The target was the phosphohistidine phosphatase from Gallaecimonas.

Target sequence: MQILVMRHGEAEPQITHDAERRLTALGQQQAQAQGQWLKSLGWTPDALWVSTYLRAQQTAEQTLRALDAHPKRLVLPELTPDGNAGAVADLVAASPEIERLLIVSHMPLVSYLVEKLVPGEVPMAFATAQIVVIDIEDGKAKVSLRQLSSVD

Starting nanobody, numbered sequentially along the chain: QVQLVESGGGSVQAGGSLRLSCAASGSTSNIDRYGWFRQAPGKEREGVAALRAGNQRTYYANSVKGRFTVSLDNAKNTVYLQMNSLKPEDTALYYCAALLLRSPGKGTYKGSLYWGQGTQVTVSA

Modelled complex:
């Protein structure tokens, strides 16, 4: 099983509700670049899990469009900034049929999620649109790559 | 909304058996999967077993394979965890979870994850 944990792209400042913050033009380009990078590797998700928040949904949409991918999409409240990284890790454990999972979420949740999925991993900050690649084989998980977006 | 109520926990000696139940009520027709999880004192919650409601495929953590069995009674909306050959290391608070899916169409699902309150299992040496 391979899991790609992605922080949303750059977003506009909060005006009224944090959940309604949109990606900036730069944030959209950051996500497009990550999708193009994944396409160049021949990688495609069979599942997408994404936060209810608009900026995460827009990040996922731009990434999948550039990748030309059409995975089963699951929107989860547990992937919001105040969500439950432990519950997300539990759902991963309950979803062994998924081979290639893309998760799009927020700081700090993405850092906690990597720690939950890879015991002993030191929590590190994500840049906007950054992807952390986790390989799980025979119940053993490791971080194999930390990919910054080529657009900053 | 779905409500989950666990029952059947208790104290047993090592080598004993227990059967946990998780009764689901409310909008149960949209349940995609059930999961059993446990949390021992001072440890993080871990997955124990899962069941896909649509095809009843089962999945187990390596630590419980061959000892625990998950099953579903669709008529009662109740998932069970049969725990055999219990060890002191199985001592934990056991939680039931359910993932509900709603589809507005177009290959997108809105997921809602519901948790029970947990039931205590204590296995003495």
């Amino acid at each position: 099983m391979q899991i790609l944990v992605m922080r949303h792209g750059e977003a506009e400042p909060q005006i009224t509700h944090d959940a309604e913050r949109r990606l900036t033009a730069l944030g959209q380009q950051q996500a497009q670049a990550q999708g193009q990078w994944l396409k160049s590797l021949g990688w495609t998700p069979d599942a997408l899990w994404v936060s209810t928040y608009l900026r995460a949904q827009q990040t996922a949409e731009q990434t999948l469009r550039a990748l030309d991918a059409h995975p089963k999409r699951l929107v989860l409240p547990e992937l919001t900034p105040d969500g439950n990284a432990g519950a997300v890790a539990d759902l991963v454990a309950a979803s062994p049929e998924i081979e290639r999972l893309l998760i799009v979420s927020h700081m700090p949740l993405v850092s906690y999620l990597v720690e939950k999925l890879v015991p002993g991993e030191v929590p590190m900050a994500f840049a906007t649109a950054q992807i952390v690649v986790i390989d799980i084989e025979d119940g053993k998980a490791k971080v194999s790559l930390r990919q910054l977006s080529s657009v900053d | 909304q779905v409500q989950l109520v666990e029952s059947g926990g208790g104290s047993v000696q090592a080598g004993g058996s227990l059967r946990l139940s998780c009764a689901a009520s409310g909008s149960t027709s949209n349940i995609d999967r059930y999961g059993w999880f446990r949390q021992a004192p001072g440890k993080e919650r871990e997955g124990v077993a899962a069941l896909r409601a649509g095809n009843q495929r089962t999945y187990y953590a390596n630590s419980v394979k061959g000892r625990f069995t998950v099953s579903l009674d669709n008529a009662k909306n109740t998932v069970y965890l049969q725990m055999n050959s219990l060890k002191p290391e199985d001592t934990a608070l056991y939680y039931c979870a359910a993932l509900l899916l709603r589809s507005p169409g177009k290959g997108t699902y809105k997921g809602s994850l519901y948790w029970g309150q947990g039931t205590q299992v204590t296995v003495s040496a």

Nothing here was measured: all structures and effects on binding were predicted by computation.

## Design 1: position 113

Leu113→Arg changed a CDR3 residue of the nanobody that rested against target Glu78. The calculation strongly disfavored it, and no reliable binding mode emerged. Although arginine could in principle pair with Glu78, its long, charged side chain may have fitted poorly beside target Ala87 and Leu91.

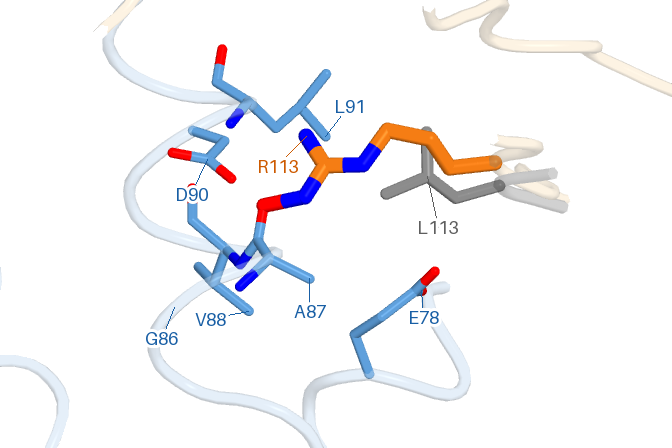
Leu113→Arg near target Glu78, Ala87 and Leu91, with the old side chain gray, the new one orange and target residues blue. Throughout, dashed lines are the polar contacts of just the one model drawn; a bond that most other predictions lack is treated as absent in the text.

## Design 2: position 101

In CDR3, Leu101→Ile altered a side chain that only grazed target Lys72 and Leu74. The mutation was expected to hurt, though with some doubt. The isoleucine did settle against Leu74, so the contacts did not explain the result.

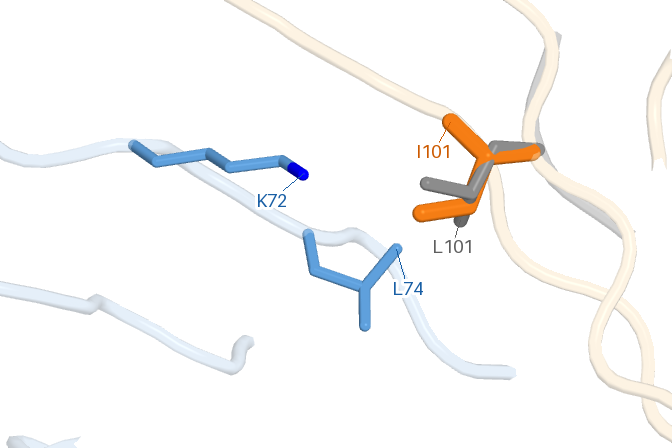
Leu101→Ile beside target Lys72 and Leu74.

## Design 3: position 99

Leu99→Arg replaced a CDR3 leucine in light contact with target Leu74, Leu76 and Leu91. A large predicted loss followed, with the complex left uncertain. Burying a charge among these leucines was probably costly, however light the original contact.

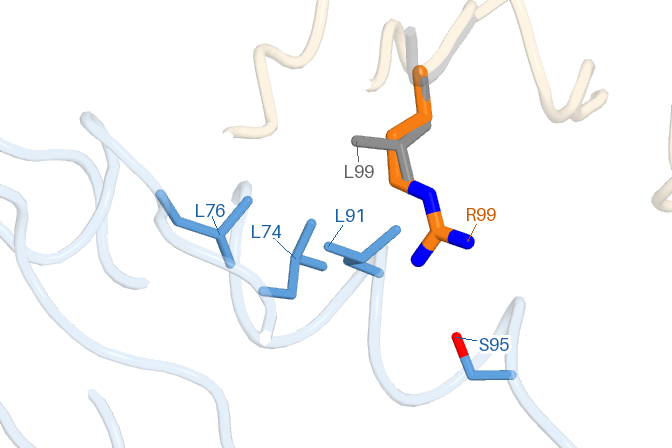
Leu99→Arg with target Leu74, Leu76 and Leu91.

## Design 4: position 108

The CDR3 residue changed by Thr108→Asn lay against Arg73, on a target strand. The mutation was predicted to impair binding severely, and the nanobody could not be placed reliably. Threonine's branched side chain favors an extended backbone, which asparagine may have supported less well.

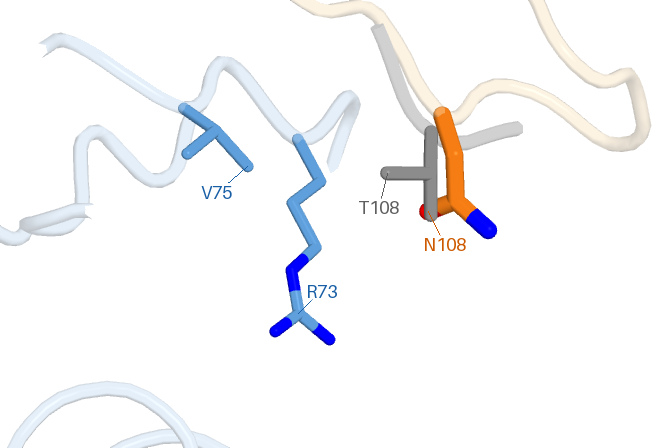
Thr108→Asn near target Arg73 and Val75.

## Design 5: positions 59 and 111

Tyr59→Phe in CDR2 came with Gly111→Val in CDR3. The tyrosine leaned on target Pro96, while the glycine made a backbone hydrogen bond with target Val75. The pair was heavily disfavored by the calculation and gave no dependable complex. Valine may have crowded the paired backbones, but the lost tyrosine hydroxyl could also have mattered.

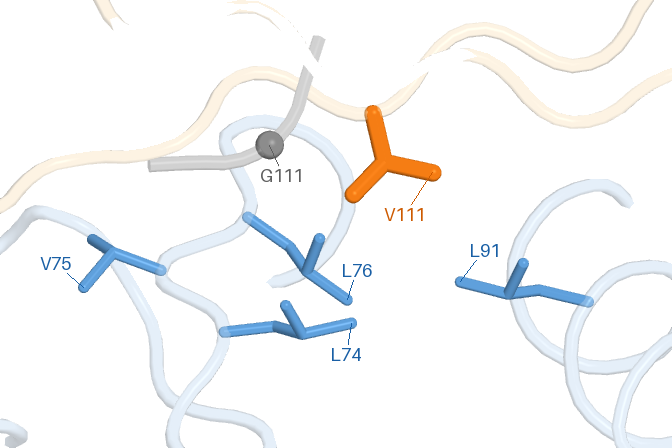
Gly111→Val with target Leu74, Val75, Leu76 and Leu91.

## Design 6: position 110

Lys110→Leu exchanged a CDR3 lysine that brushed target Leu74 and Val75. This was predicted to improve binding, and the design replaced the starting nanobody as the baseline. The leucine nestled against Val75, whose nonpolar surface likely suited it better than a charged neighbor.

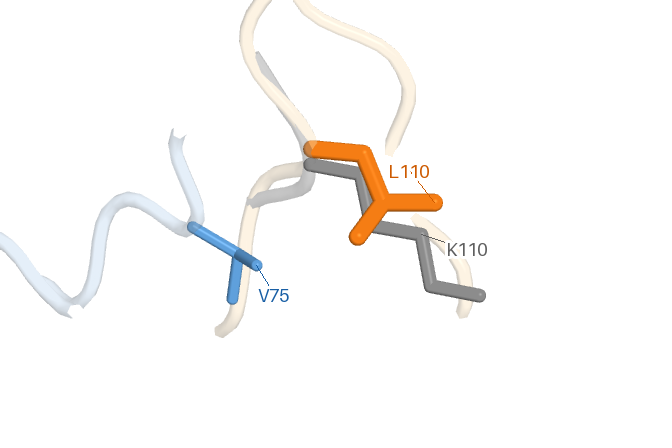
Lys110→Leu beside target Val75.

## Design 7: position 109

Tyr109→Met removed a CDR3 ring that lay along target Lys72, at a position whose backbone bonded to target Arg73 and Val75. The result was a large predicted loss. Methionine kept the backbone hydrogen bonds but lost the Lys72 contact, suggesting that the broad aromatic side chain mattered in its own right.

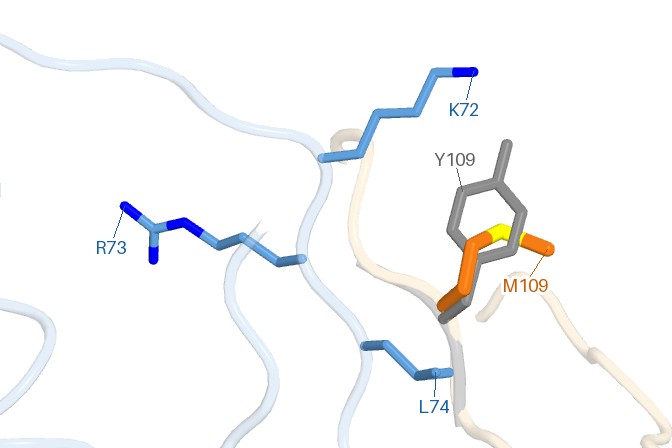
Tyr109→Met with target Lys72, Arg73 and Leu74.

## Design 8: position 113

Leu113→Phe revisited the CDR3 leucine next to target Glu78. It was expected to hurt binding badly. The ring made only glancing contact with target Glu78, Ala87 and Leu91. Taken with the arginine result, this suggested a site that suited leucine's size and shape, with hydrophobicity alone not enough.

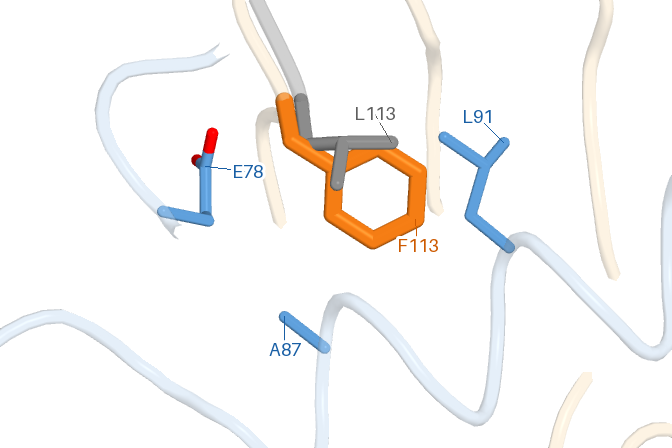
Leu113→Phe near target Glu78, Ala87 and Leu91.

## Design 9: positions 107 and 111

Gly107→Asn and Gly111→Ala added side chains to CDR3. In the baseline, Gly107 skimmed target Lys72 and Arg73, and Gly111 bonded to the backbone of target Val75. The calculation favored the pair, and both were carried forward.

Asn107 lay against Lys72 and hydrogen-bonded to the backbone of target Pro71, while its own backbone paired with Arg73. Ala111 kept the Val75 bond and reached target Leu76, and the nanobody's Leu101 and Tyr109 closed onto target Leu74. Replacing flexible glycines may have steadied the loop, though neither mutation could be credited alone.

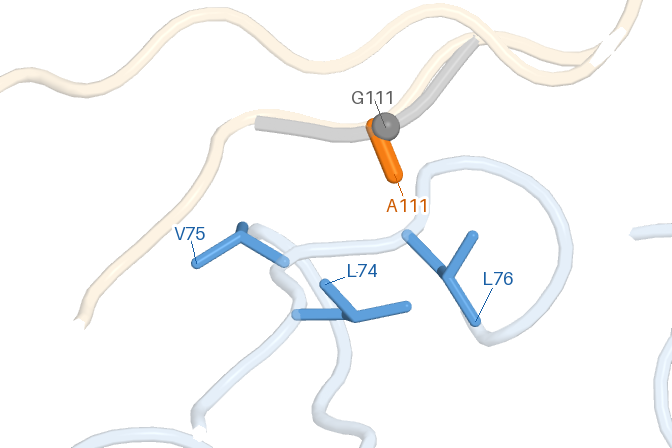
Gly111→Ala with target Leu74, Val75 and Leu76.

## Design 10: positions 101 and 107

Leu101→Lys was combined with Asn107→Leu in CDR3. Leu101 contacted target Leu74, and Asn107 engaged target Pro71, Lys72 and Arg73. Binding was predicted to be greatly impaired, and the arrangement of the chains became uncertain. Either a charge beside Leu74 or the loss of asparagine's polar group could have been responsible.

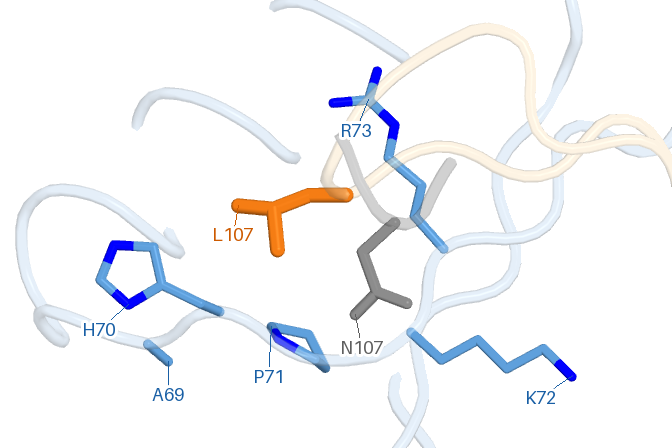
Asn107→Leu laid onto the earlier design's pose, near target Pro71, Lys72 and Arg73.

## Design 11: positions 107 and 111

Asn107→Arg and Ala111→Val enlarged the CDR3 residues facing target Pro71 to Arg73 and target Val75 and Leu76, respectively. The predicted loss was large, with no trustworthy placement. Arginine may have been repelled by Lys72 and Arg73, or valine may have lacked room, as suspected in design 5.

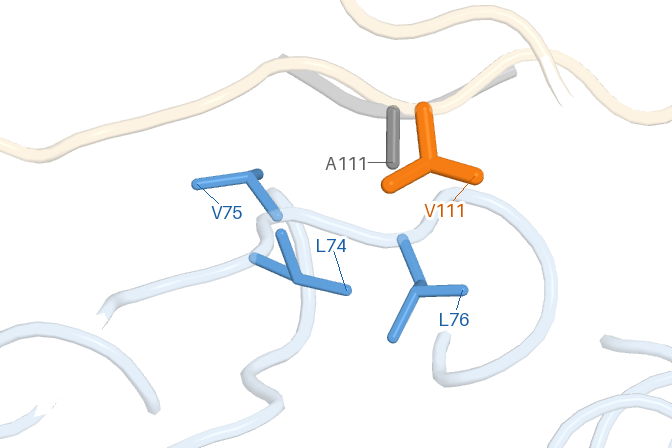
Ala111→Val with target Leu74, Val75 and Leu76.

## Design 12: position 59

Tyr59→Trp enlarged the CDR2 ring resting on target Pro96. The calculation came out strongly against it. Tryptophan kept that contact and also reached target Ala93, so the contacts offered no explanation. Both variants at this position lacked tyrosine's hydroxyl, but its role remained unproven.

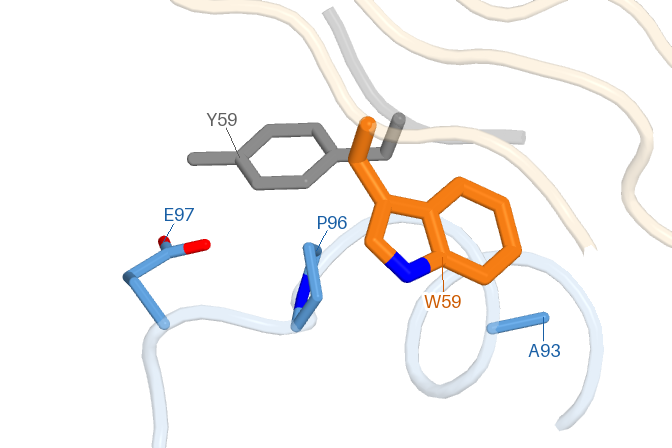
Tyr59→Trp near target Ala93, Pro96 and Glu97.

## Design 13: positions 107 and 111

Asn107→Trp and Ala111→Phe put aromatic rings into CDR3, where asparagine had met target Pro71 to Arg73 and alanine had met Val75 and Leu76. Together they were expected to hurt severely, and no convincing complex formed in the model. Bulk at either site may have forced the paired backbones apart.

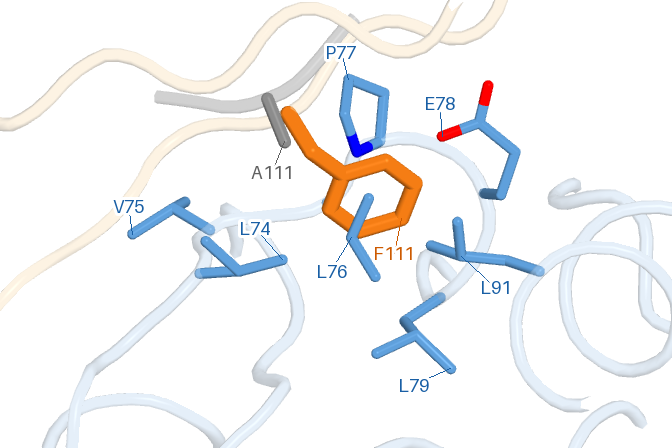
Ala111→Phe laid onto the earlier design's pose, near target Leu74, Val75, Leu76 and Leu91.

## Design 14: positions 109 and 110

Tyr109→Arg accompanied Leu110→Ile in CDR3. The tyrosine covered target Lys72 and Leu74 and paired with the backbone of Arg73 and Val75, while the leucine contacted Val75. The design was strongly disfavored, and its binding mode was unresolved. Losing the ring was a plausible cause, given design 7, and arginine also brought positive charge toward Lys72. Isoleucine's share was unknown.

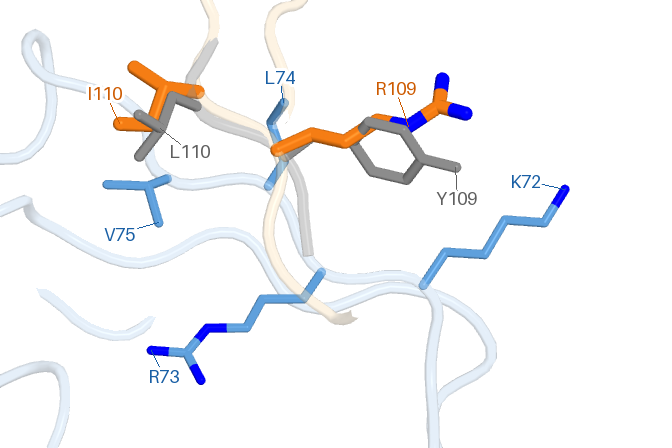
Tyr109→Arg and Leu110→Ile with target Lys72, Arg73, Leu74 and Val75.

## Design 15: positions 52 and 104

Arg52→Ile in CDR2 was paired with Pro104→Leu in CDR3. Arg52 had initially formed a salt bridge with target Glu97 but hardly reached it in the baseline, and Pro104 had no consistent target contact. A predicted gain made this the new baseline.

Ile52 and the nanobody's Tyr59 now rested against Glu97, and Leu104 grazed target Val75. In CDR3, Ala111 gained contact with target Leu74, while Asn107 lost its bond to Pro71. Closer packing around Glu97 or a change in loop shape upon removing proline might have accounted for the gain.

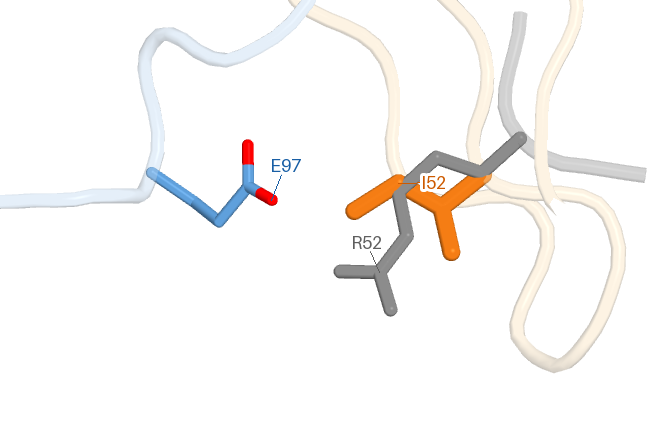
Arg52→Ile beside target Glu97.

## Design 16: positions 110 and 111

Leu110→Met and Ala111→Gly changed neighboring CDR3 residues. The leucine contacted target Val75, and the alanine touched Leu74 and Leu76 while bonding to Val75's backbone. Predicted binding was essentially unchanged, so the baseline stayed.

Met110 reached target Thr52 as well as Val75. Gly111 kept only the backbone bond, and the nanobody's Leu101 and Tyr109 lost contact with Leu74. Gains and losses may have cancelled, or both mutations may have been nearly neutral.

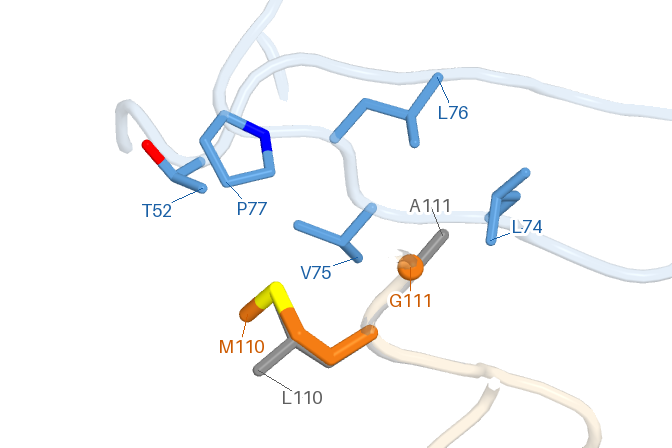
Leu110→Met and Ala111→Gly with target Thr52, Leu74, Val75 and Leu76.

## Final design

Design 15 was the best overall, carrying Arg52→Ile, Pro104→Leu, Gly107→Asn, Lys110→Leu and Gly111→Ala. It was predicted to bind far better than the starting nanobody, with a confidently modelled interface.

Final sequence: QVQLVESGGGSVQAGGSLRLSCAASGSTSNIDRYGWFRQAPGKEREGVAALIAGNQRTYYANSVKGRFTVSLDNAKNTVYLQMNSLKPEDTALYYCAALLLRSLGKNTYLASLYWGQGTQVTVSA

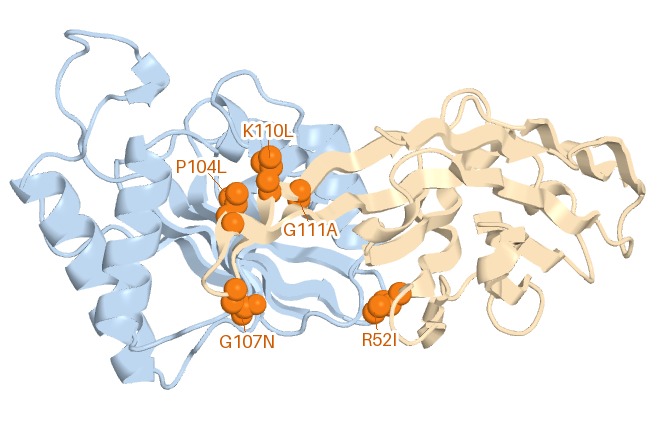
The final complex, with the target pale blue, the nanobody pale orange and side chains that differ from the start as orange spheres.

The predictions favored a binder whose CDR3 residues 107 to 111 ran along the target strand, making backbone bonds to Arg73 and Val75. They preferred threonine at 108, tyrosine at 109 over target Lys72 and Leu74, and a nonpolar residue at 110 against Val75. Small residues suited 107 and 111, with asparagine and alanine in the best design. Leucine was favored at 99, facing target Leu91, at 113 and, less certainly, at 101.

Elsewhere, the nanobody's Ala50, Ile52 and Tyr59 covered target Ala94, Pro96 and Glu97, and framework Phe37 and Trp115 lay against target Asp90. Modelled salt bridges joined binder Asp32, Arg33, Glu44 and Arg45 to target Lys72, Glu97, Lys116 and Asp90, respectively, though none of these binder residues was varied.

The predictions argued against positive charge near the target's leucine patch, a larger side chain at 113, and replacing Tyr59 or Tyr109. Bulk at 107 or 111 also looked unfavorable, although it was only tested alongside other mutations.